The target was a DUF2147 domain-containing protein from Pseudomonadota.

Target sequence: MKRYGMVGALVAGWLLAPAAAGAAPASAQGLWLTAAKDAVVEFAPCADAATALCGRIVWDKDAGTATDTCGVQIARLGREDGDTWRDGWAFDPRSGKRYKATLRASGKSLDLRAFVGVEVLGETERFTRVQALPSTPVCAK

Starting nanobody, numbered sequentially rather than by an antibody scheme: QLQLVESGGGLVQAGGSMRLSCAASRNVEFFSVGWHRQAPGKQRELVAKILLDVTYYADSVKGRFTISRDNTKNTVYLQMNSLKVEDTAVYYCAAYDYSLRIMYWGQGTQVTVSS

In silico complex, binder last:
Amino acid sequence: MKRYGMVGALVAGWLLAPAAAGAAPASAQGLWLTAAKDAVVEFAPCADAATALCGRIVWDKDAGTATDTCGVQIARLGREDGDTWRDGWAFDPRSGKRYKATLRASGKSLDLRAFVGVEVLGETERFTRVQALPSTPVCAK
Amino acid sequence: QLQLVESGGGLVQAGGSMRLSCAASRNVEFFSVGWHRQAPGKQRELVAKILLDVTYYADSVKGRFTISRDNTKNTVYLQMNSLKVEDTAVYYCAAYDYSLRIMYWGQGTQVTVSS
């Protein structure tokens, strides 16, 4: 027995720094840049239901103008099911349409899938995680 | 095409109240609809807007003006309270169609606040 049989207690290195199981970053929370790069959506627990996920526009390149979408809630997901959020809706302010939605986040990307009938026929918008909002313009409170 | 018709303007004494109406020729529920004003010698400025349940107000009118909408009448309102002489302007309704990227404008209504 090499090191394994020589000492009844393993070197503290094994006990002090166990290899973390590779937990995938599962959180959809945080700041997410739209595919068009014209807005940032924050996903966070809903104010009225902490187990639901809400997406709201917190930055818009047109903020402070007649055309901005600041503060608009564009998504709600009701239930986390493994790596996917389900029982949700998405709203596109550009078209005025509401869809059923599912959402999956994997590290640096978030896929919001929007559909009317069956999910397989829907479309997916891919958002990119950002660490901070652009400094200007600022969505007014 | 979208037509916007403002009404409700006129003369009012300082400290008074007035309500403007913007009647749209079709549904504008998912448009950004707002009020702009242009005083003599000034540039046109956004005063208030509404998009779904989200409102915006210019700092100069916060607490005094309230924007609202009635989608069953295709109408957007601006309630103006505690009016000041500085609020004297032509007020324009504007609606932005996000899908077409077109801003539609009304013809404007004069608001005159006398001291």
């Amino acid at each position: 027995m090499k090191r394994y049989g020589m000492v009844g207690a393993l070197v503290a290195g094994w006990l002090l720094a166990p290899a973390a199981a590779g937990a995938a970053p599962a959180s959809a929370q945080g700041l997410w840049l739209t595919a068009a790069k014209d807005a940032v959506v924050e996903f966070a627990p809903c104010a009225d239901a902490a187990t639901a996920l809400c997406g709201r526009i917190v930055w818009d390149k047109d903020a402070g103008t007649a055309t901005d979408t600041c503060g608009v809630q564009i998504a709600r997901l009701g239930r986390e099911d493994g790596d996917t959020w389900r029982d949700g809706w998405a709203f596109d302010p550009r078209s005025g349409k509401r869809y059923k939605a599912t959402l999956r986040a994997s590290g640096k990307s978030l896929d919001l899938r929007a559909f009317v009938g069956v999910e397989v026929l829907g479309e997916t918008e891919r958002f990119t995680r950002v660490q901070a909002l652009p400094s200007t313009p600022v969505c007014a409170k | 095409q979208l037509q916007l018709v403002e009404s409700g303007g006129g003369l009012v004494q300082a400290g008074g109240s007035m309500r403007l109406s913007c009647a749209a020729s079709r549904n504008v529920e998912f448009f950004s609809v707002g009020w702009h004003r242009q005083a003599p010698g000034k540039q046109r400025e956004l005063v208030a807007k509404i998009l779904l349940d989200v409102t915006y107000y210019a700092d100069s009118v916060k607490g005094r003006f309230t924007i609202s909408r009635d989608n069953t009448k295709n109408t957007v309102y601006l309630q103006m309270n505690s009016l000041k002489v500085e609020d004297t302007a032509v007020y324009y309704c504007a609606a932005y169609d996000y899908s077409l990227r077109i801003m539609y404008w009304g013809q404007g209504t004069q608001v005159t606040v006398s001291s």

All structures, and all judgments of whether a change helped, hurt or preserved binding, were computed rather than measured.

## Variant 1: two CDR3 tyrosines

Tyr96→Ser and Tyr98→His in the binder gave a large predicted loss against the starting design, which remained the reference. Tyr96 had rested against target Thr67. Tyr98 had hydrogen-bonded to the backbone of target Thr67 and Asp68 while touching Thr67, Thr69 and Arg94. The variant could not be placed reliably on the target, so its contacts were unknown. Shrinking both side chains may have removed too much support from the target loop around Thr67.

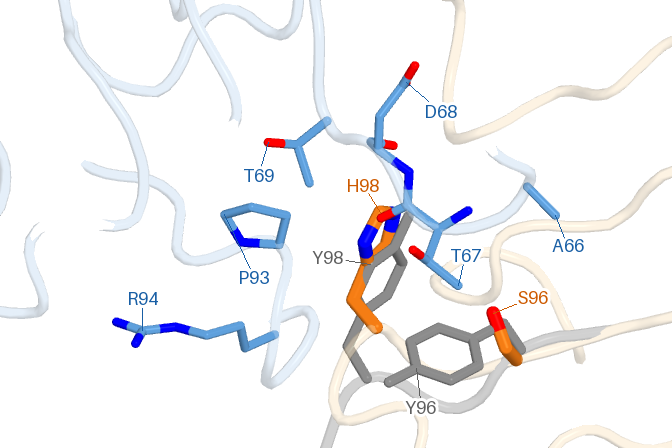
Tyr96→Ser and Tyr98→His laid onto the reference pose near target Ala66 to Thr69, Pro93 and Arg94, with old side chains gray, new ones orange and target residues blue. Each close-up shows one of several predicted models, with close polar atoms joined by dashes; only those that persist from model to model count as bonds in the text.

## Variant 2: positions 30 and 103

Phe30→Tyr and Met103→Phe were predicted to stabilize the complex, and this variant became the reference. In CDR1, Tyr30 lay against target Phe91 and Gly96, just as phenylalanine had. In CDR3, Met103 had only grazed target Ala66 and Thr67, whereas Phe103 packed against both. A rigid, flat ring may cover these small residues better than flexible methionine, although neither replacement was tested alone.

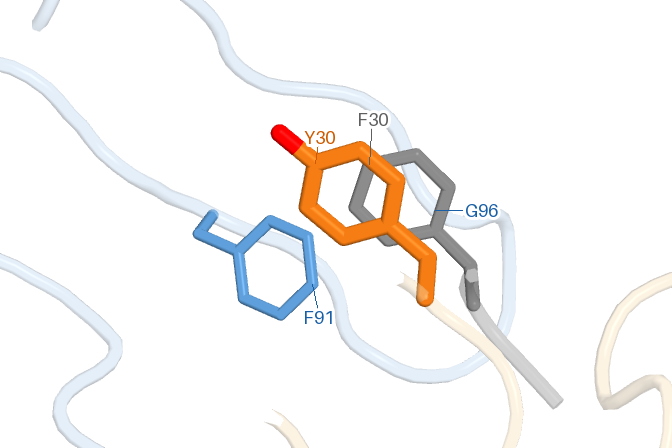
Phe30→Tyr beside target Phe91 and Gly96.

## Variant 3: positions 30 and 98

The predicted effect of Tyr30→Lys with Tyr98→Phe was negative, so neither was kept. Lys30 stayed against target Gly96 and hydrogen-bonded to its backbone, but no longer reached Phe91. Phe98, lacking a hydroxyl, lost the backbone bonds to target Thr67 and Asp68, along with the Pro93 contact. Elsewhere, binder Leu46 gained contact with target Thr65, while binder Lys49 lost its bond to the Ala66 backbone. The new interactions apparently did not repay those given up.

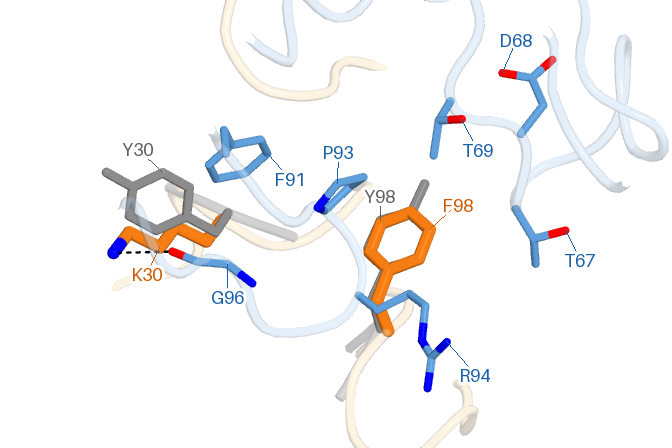
Tyr30→Lys and Tyr98→Phe with target Thr67 to Thr69, Phe91, Pro93, Arg94 and Gly96.

## Variant 4: positions 96 and 103

With Tyr96→Leu and Phe103→Pro, the nanobody was far less likely to bind, by the model, and the reference stood. Both rings had leaned on target Thr67, and Phe103 also on Ala66. No dependable arrangement emerged for the variant. Leucine lacks a flat aromatic face, and proline constrains the backbone and removes its amide hydrogen, so lost packing or a distorted CDR3 could have been responsible.

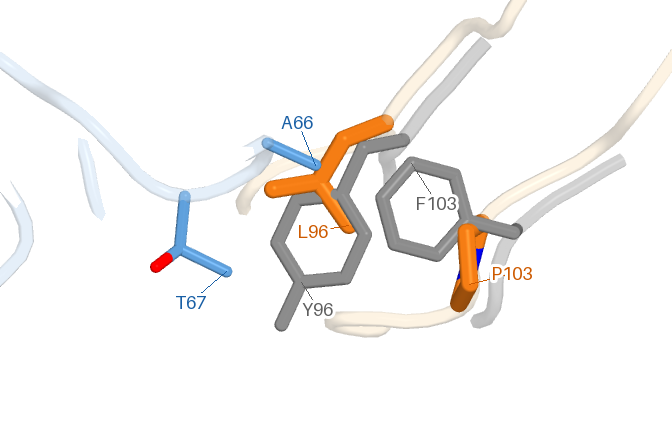
Tyr96→Leu and Phe103→Pro beside target Ala66 and Thr67.

## Variant 5: positions 51 and 98

Leu51→Ile and Tyr98→Phe brought a large predicted loss and were dropped. In CDR2, Leu51 had touched target Thr69 and Val72, but Ile51 reached only Val72. Phe98 kept target Thr69, Pro93 and Arg94, while losing the Thr67 packing and both backbone bonds. Isoleucine branches closer to the backbone than leucine, so two seemingly conservative replacements may together have loosened the hold on the same target loop.

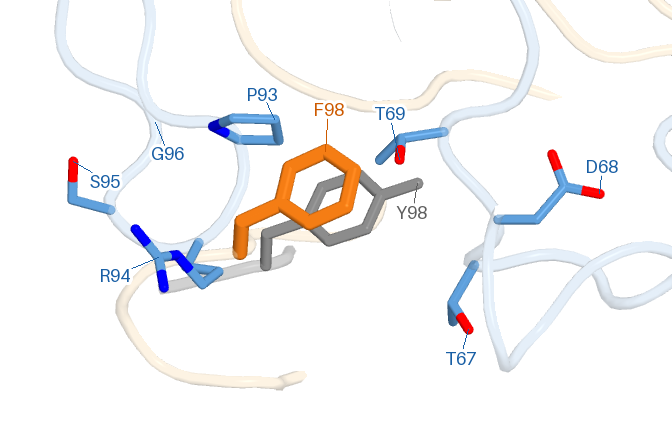
Tyr98→Phe with target Thr67 to Thr69 and Pro93 to Gly96.

## Variant 6: positions 52 and 98

Leu52→Tyr with Tyr98→Phe produced a predicted gain, and both were carried forward. Leu52 had touched only target Phe91. Tyr52 spanned Val72, Phe91 and Pro93 and hydrogen-bonded to the Pro93 backbone. Phe98 again gave up its predecessor's backbone bonds and the Pro93 contact. Binder Leu46 gained target Thr65, while binder Tyr30 lost Phe91 and binder Ser99 lost its backbone bond to Arg94.

Tyrosine plausibly suited a nonpolar patch with an accessible backbone group at its edge. That may explain why this pairing fared differently from the earlier ones containing Phe98, though Tyr52 was not tested alone.

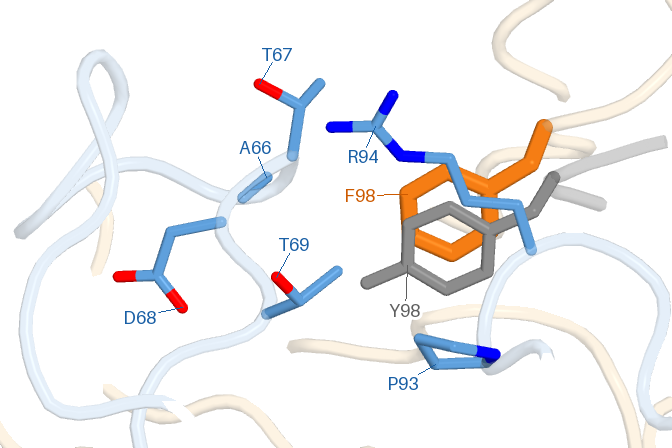
Tyr98→Phe with target Ala66 to Thr69, Pro93 and Arg94.

## Variant 7: positions 49 and 96

Lys49→Gln and Tyr96→Ser were predicted to destabilize the complex greatly, leaving variant 6 as the reference. Lys49 had formed a salt bridge with target Asp68, packed against Ala66 and bonded to the backbone of Thr65, Ala66 and Asp68. The variant's placement was too uncertain for its contacts to be read. Neutral glutamine cannot form a salt bridge, however, and serine was probably too small to replace the Tyr96 ring against target Thr67.

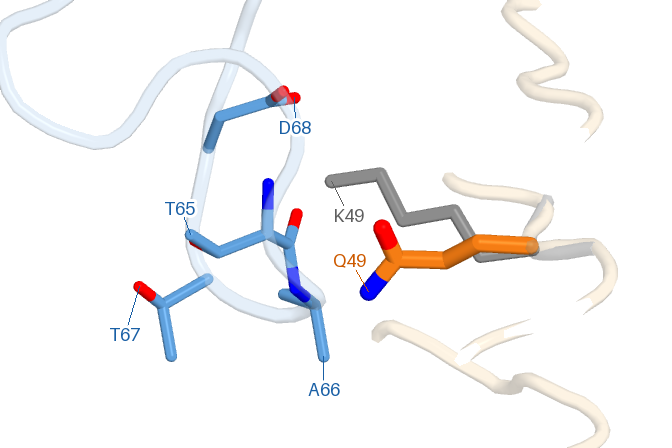
Lys49→Gln laid onto the reference pose near target Thr65 to Asp68.

## Variant 8: positions 52 and 96

For Tyr52→Phe with Tyr96→Asp, the predicted effect was strongly negative, and the pair was discarded. The model offered no trustworthy complex. Phenylalanine kept the ring at position 52 but lacked the hydroxyl that presumably bonded to target Pro93. Aspartate replaced the ring on target Thr67 with a short, charged group, perhaps unwelcome beside a loop that already carried Asp68.

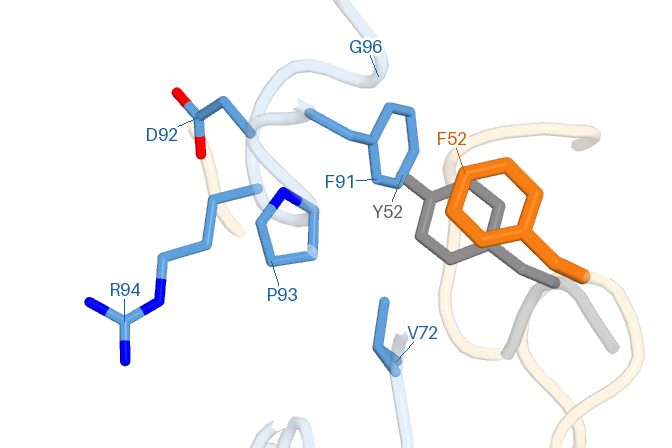
Tyr52→Phe laid onto the reference pose near target Val72, Phe91 to Arg94 and Gly96.

## Variant 9: positions 49 and 103

Lys49→Arg and Phe103→Trp made binding much less likely, by the model, and were not retained. Both original residues had contacted target Ala66, with Lys49 also bridging to Asp68 and Phe103 covering Thr67. The replacements preserved charge and aromatic character but added bulk. Crowding around this loop was one possible cause, though without a reliable structure it remained a guess.

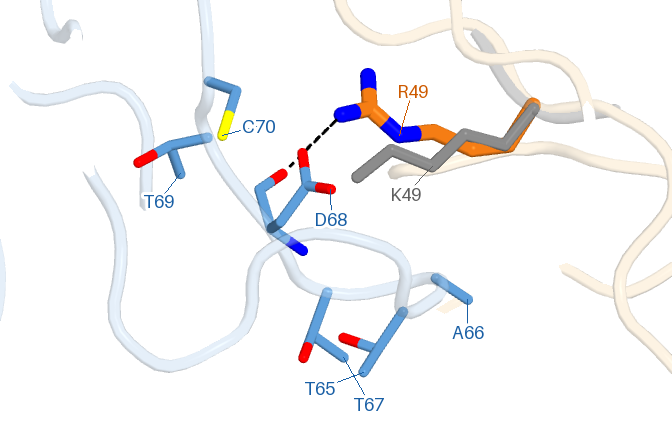
Lys49→Arg beside target Thr65 to Cys70.

## Variant 10: positions 49 and 54

Lys49→Thr and Val54→Thr led to a large predicted loss, so the reference was unchanged. Thr49 still touched target Ala66, but the salt bridge and backbone bonds were gone. Val54 had met target Gly71 and Val72, whereas the similarly shaped but more polar Thr54 met only Val72. Binder Tyr52 also lost target Val72, and binder Phe103 lost Thr67, suggesting that the fit had loosened beyond the replaced residues.

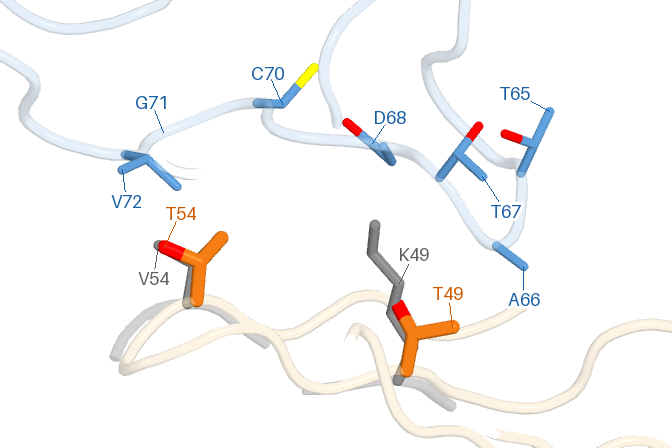
Lys49→Thr and Val54→Thr with target Thr65 to Asp68 and Cys70 to Val72.

## Variant 11: positions 52 and 56

Together, Tyr52→Leu and Tyr56→Lys were predicted to destabilize the complex severely, and neither survived. Leu52 retained only target Phe91, giving up Val72 and Pro93. Tyr56 had rested on target Ala140, while Lys56 bonded to that residue's backbone and touched Cys70. Binder Tyr30 and Phe98 regained target Phe91 and Pro93, respectively, but binder Leu46 lost Thr65 and binder Lys49 lost its bonds to Thr65 and Ala66. The scattered gains seemingly could not offset the losses on both target segments.

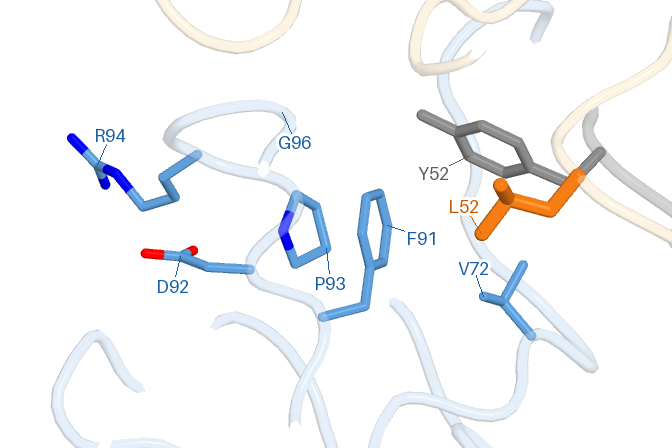
Tyr52→Leu with target Val72, Phe91 to Arg94 and Gly96.

## Variant 12: positions 52 and 54

Tyr52→Asp and Val54→Gly had a strongly negative predicted effect and were set aside. The original side chains had jointly covered target Gly71, Val72, Phe91 and Pro93, and the variant found no convincing position. Burying aspartate against this nonpolar surface would probably be costly, while glycine offered no side chain to cover it.

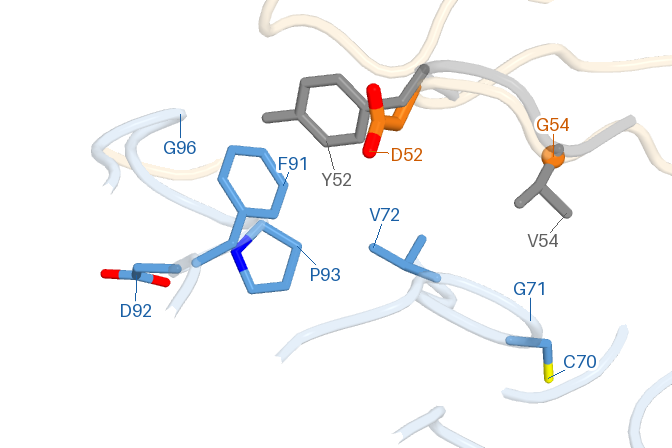
Tyr52→Asp and Val54→Gly laid onto the reference pose near target Cys70 to Val72, Phe91 to Pro93 and Gly96.

## Variant 13: positions 49 and 103

A nanobody carrying Lys49→Val and Phe103→Arg was far less likely to bind, by the model, so variant 6 remained the reference. Its contacts could not be assigned with confidence. Valine could reproduce neither lysine's salt bridge to target Asp68 nor its side-chain hydrogen bonds, and arginine put a charge where a ring had covered target Ala66 and Thr67. Supplying a positive charge elsewhere was apparently no substitute.

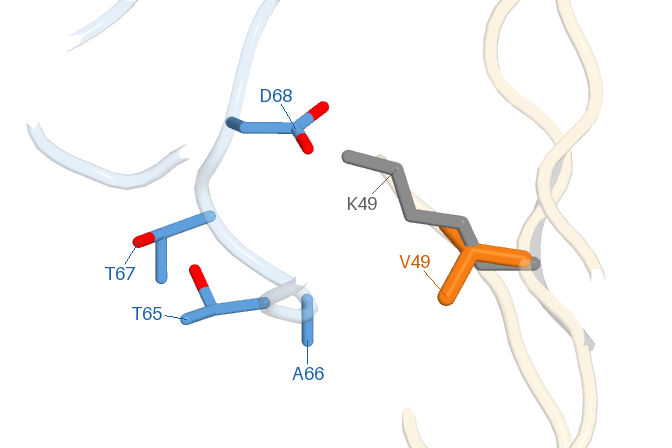
Lys49→Val laid onto the reference pose near target Thr65 to Asp68.

## Variant 14: positions 30 and 56

Tyr30→Lys and Tyr56→Ser yielded a predicted gain, making this variant the reference. Lys30 touched target Gly96, as Tyr30 had, while Ser56 only brushed target Ala140, where Tyr56 had packed. Binder Lys49 lost its backbone bonds to target Thr65 and Ala66, and binder Phe98 lost Thr67. These contacts did not explain the improvement. One difference from variant 3 was that Tyr30 no longer had a contact with target Phe91 to lose.

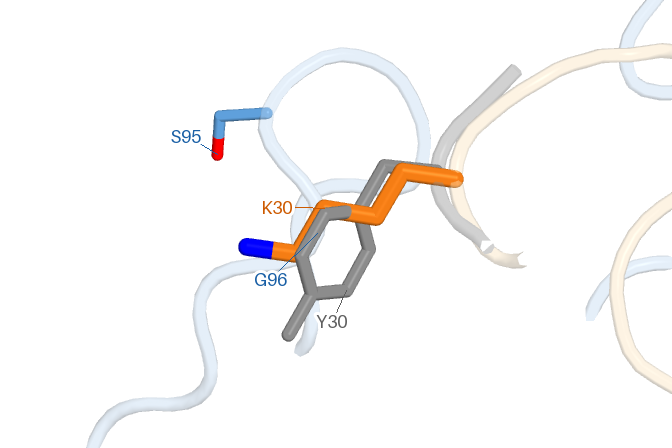
Tyr30→Lys beside target Ser95 and Gly96.

## Variant 15: positions 52 and 98

Tyr52→Leu and Phe98→Tyr, which restored two starting residues, caused a large predicted loss and were not adopted. Tyr98 recovered its backbone bonds to target Thr67 and Asp68 and its packing against Thr67 and Pro93. Binder Ser99 again bonded to target Arg94. Leu52, however, kept only target Phe91, losing Val72 and both the packing and the bond at Pro93. Additional hydrogen bonds thus did not guarantee a better prediction, perhaps because polar groups must give up water to form them.

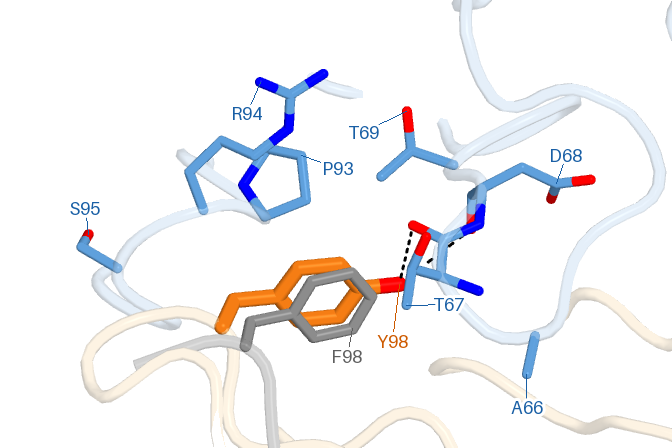
Phe98→Tyr with target Ala66 to Thr69 and Pro93 to Ser95.

## Variant 16: positions 49 and 54

Lys49→Gln with Val54→Tyr was predicted to destabilize the complex greatly, and the reference held. No reliable binding geometry was found. Glutamine removed the charge that had paired with target Asp68, and tyrosine may have been too large for the place valine had occupied against target Gly71 and Val72.

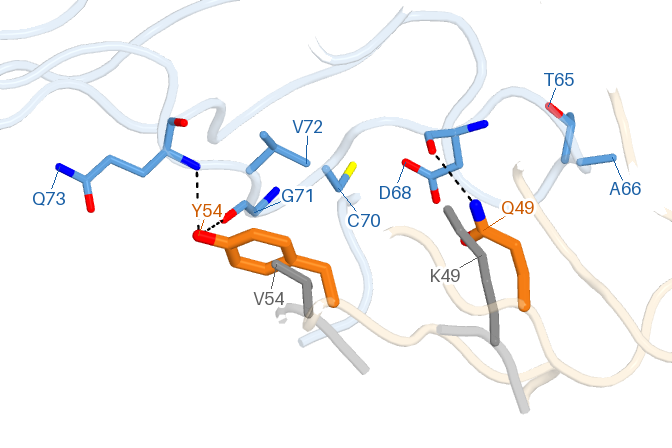
Lys49→Gln and Val54→Tyr with target Thr65, Ala66, Asp68 and Cys70 to Gln73.

## The resulting design

Variant 14 was the best overall, with a large predicted gain over the start and a confidently modelled interface. It carried Phe30→Lys, Leu52→Tyr, Tyr56→Ser, Tyr98→Phe and Met103→Phe.

Final sequence: QLQLVESGGGLVQAGGSMRLSCAASRNVEKFSVGWHRQAPGKQRELVAKILYDVTSYADSVKGRFTISRDNTKNTVYLQMNSLKVEDTAVYYCAAYDFSLRIFYWGQGTQVTVSS

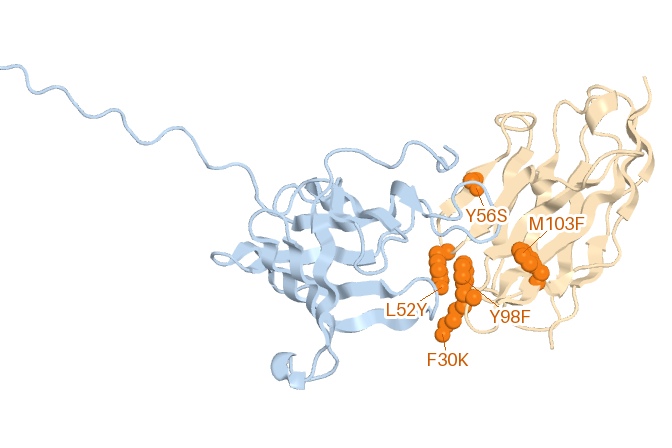
The whole final complex, with the target pale blue, the binder pale orange and side chains that differ from the start as orange spheres.

## What the predictions favored

The predictions favored a binder that held the target loop from Thr65 to Val72 while reaching the segment from Phe91 to Gly96. On the loop, this meant lysine at binder position 49 to pair with target Asp68, and the rings of binder Tyr96 and Phe103 against target Thr67. Compact, nonpolar Leu51 and Val54 in the binder covered target Val72. Binder Tyr52 linked the two segments and, paired with Phe98, was preferred over Leu52 with Tyr98 in both comparisons. Binder positions 30 and 56 accepted lysine and serine together.

The changes to avoid were replacing Lys49, even with arginine, removing the ring at position 96, and exchanging Leu51, Tyr52, Val54 or Phe103 for the alternatives tried. Every such variant suffered a large predicted loss. Because replacements always came in pairs, these preferences were better supported as combinations than as rules for single residues.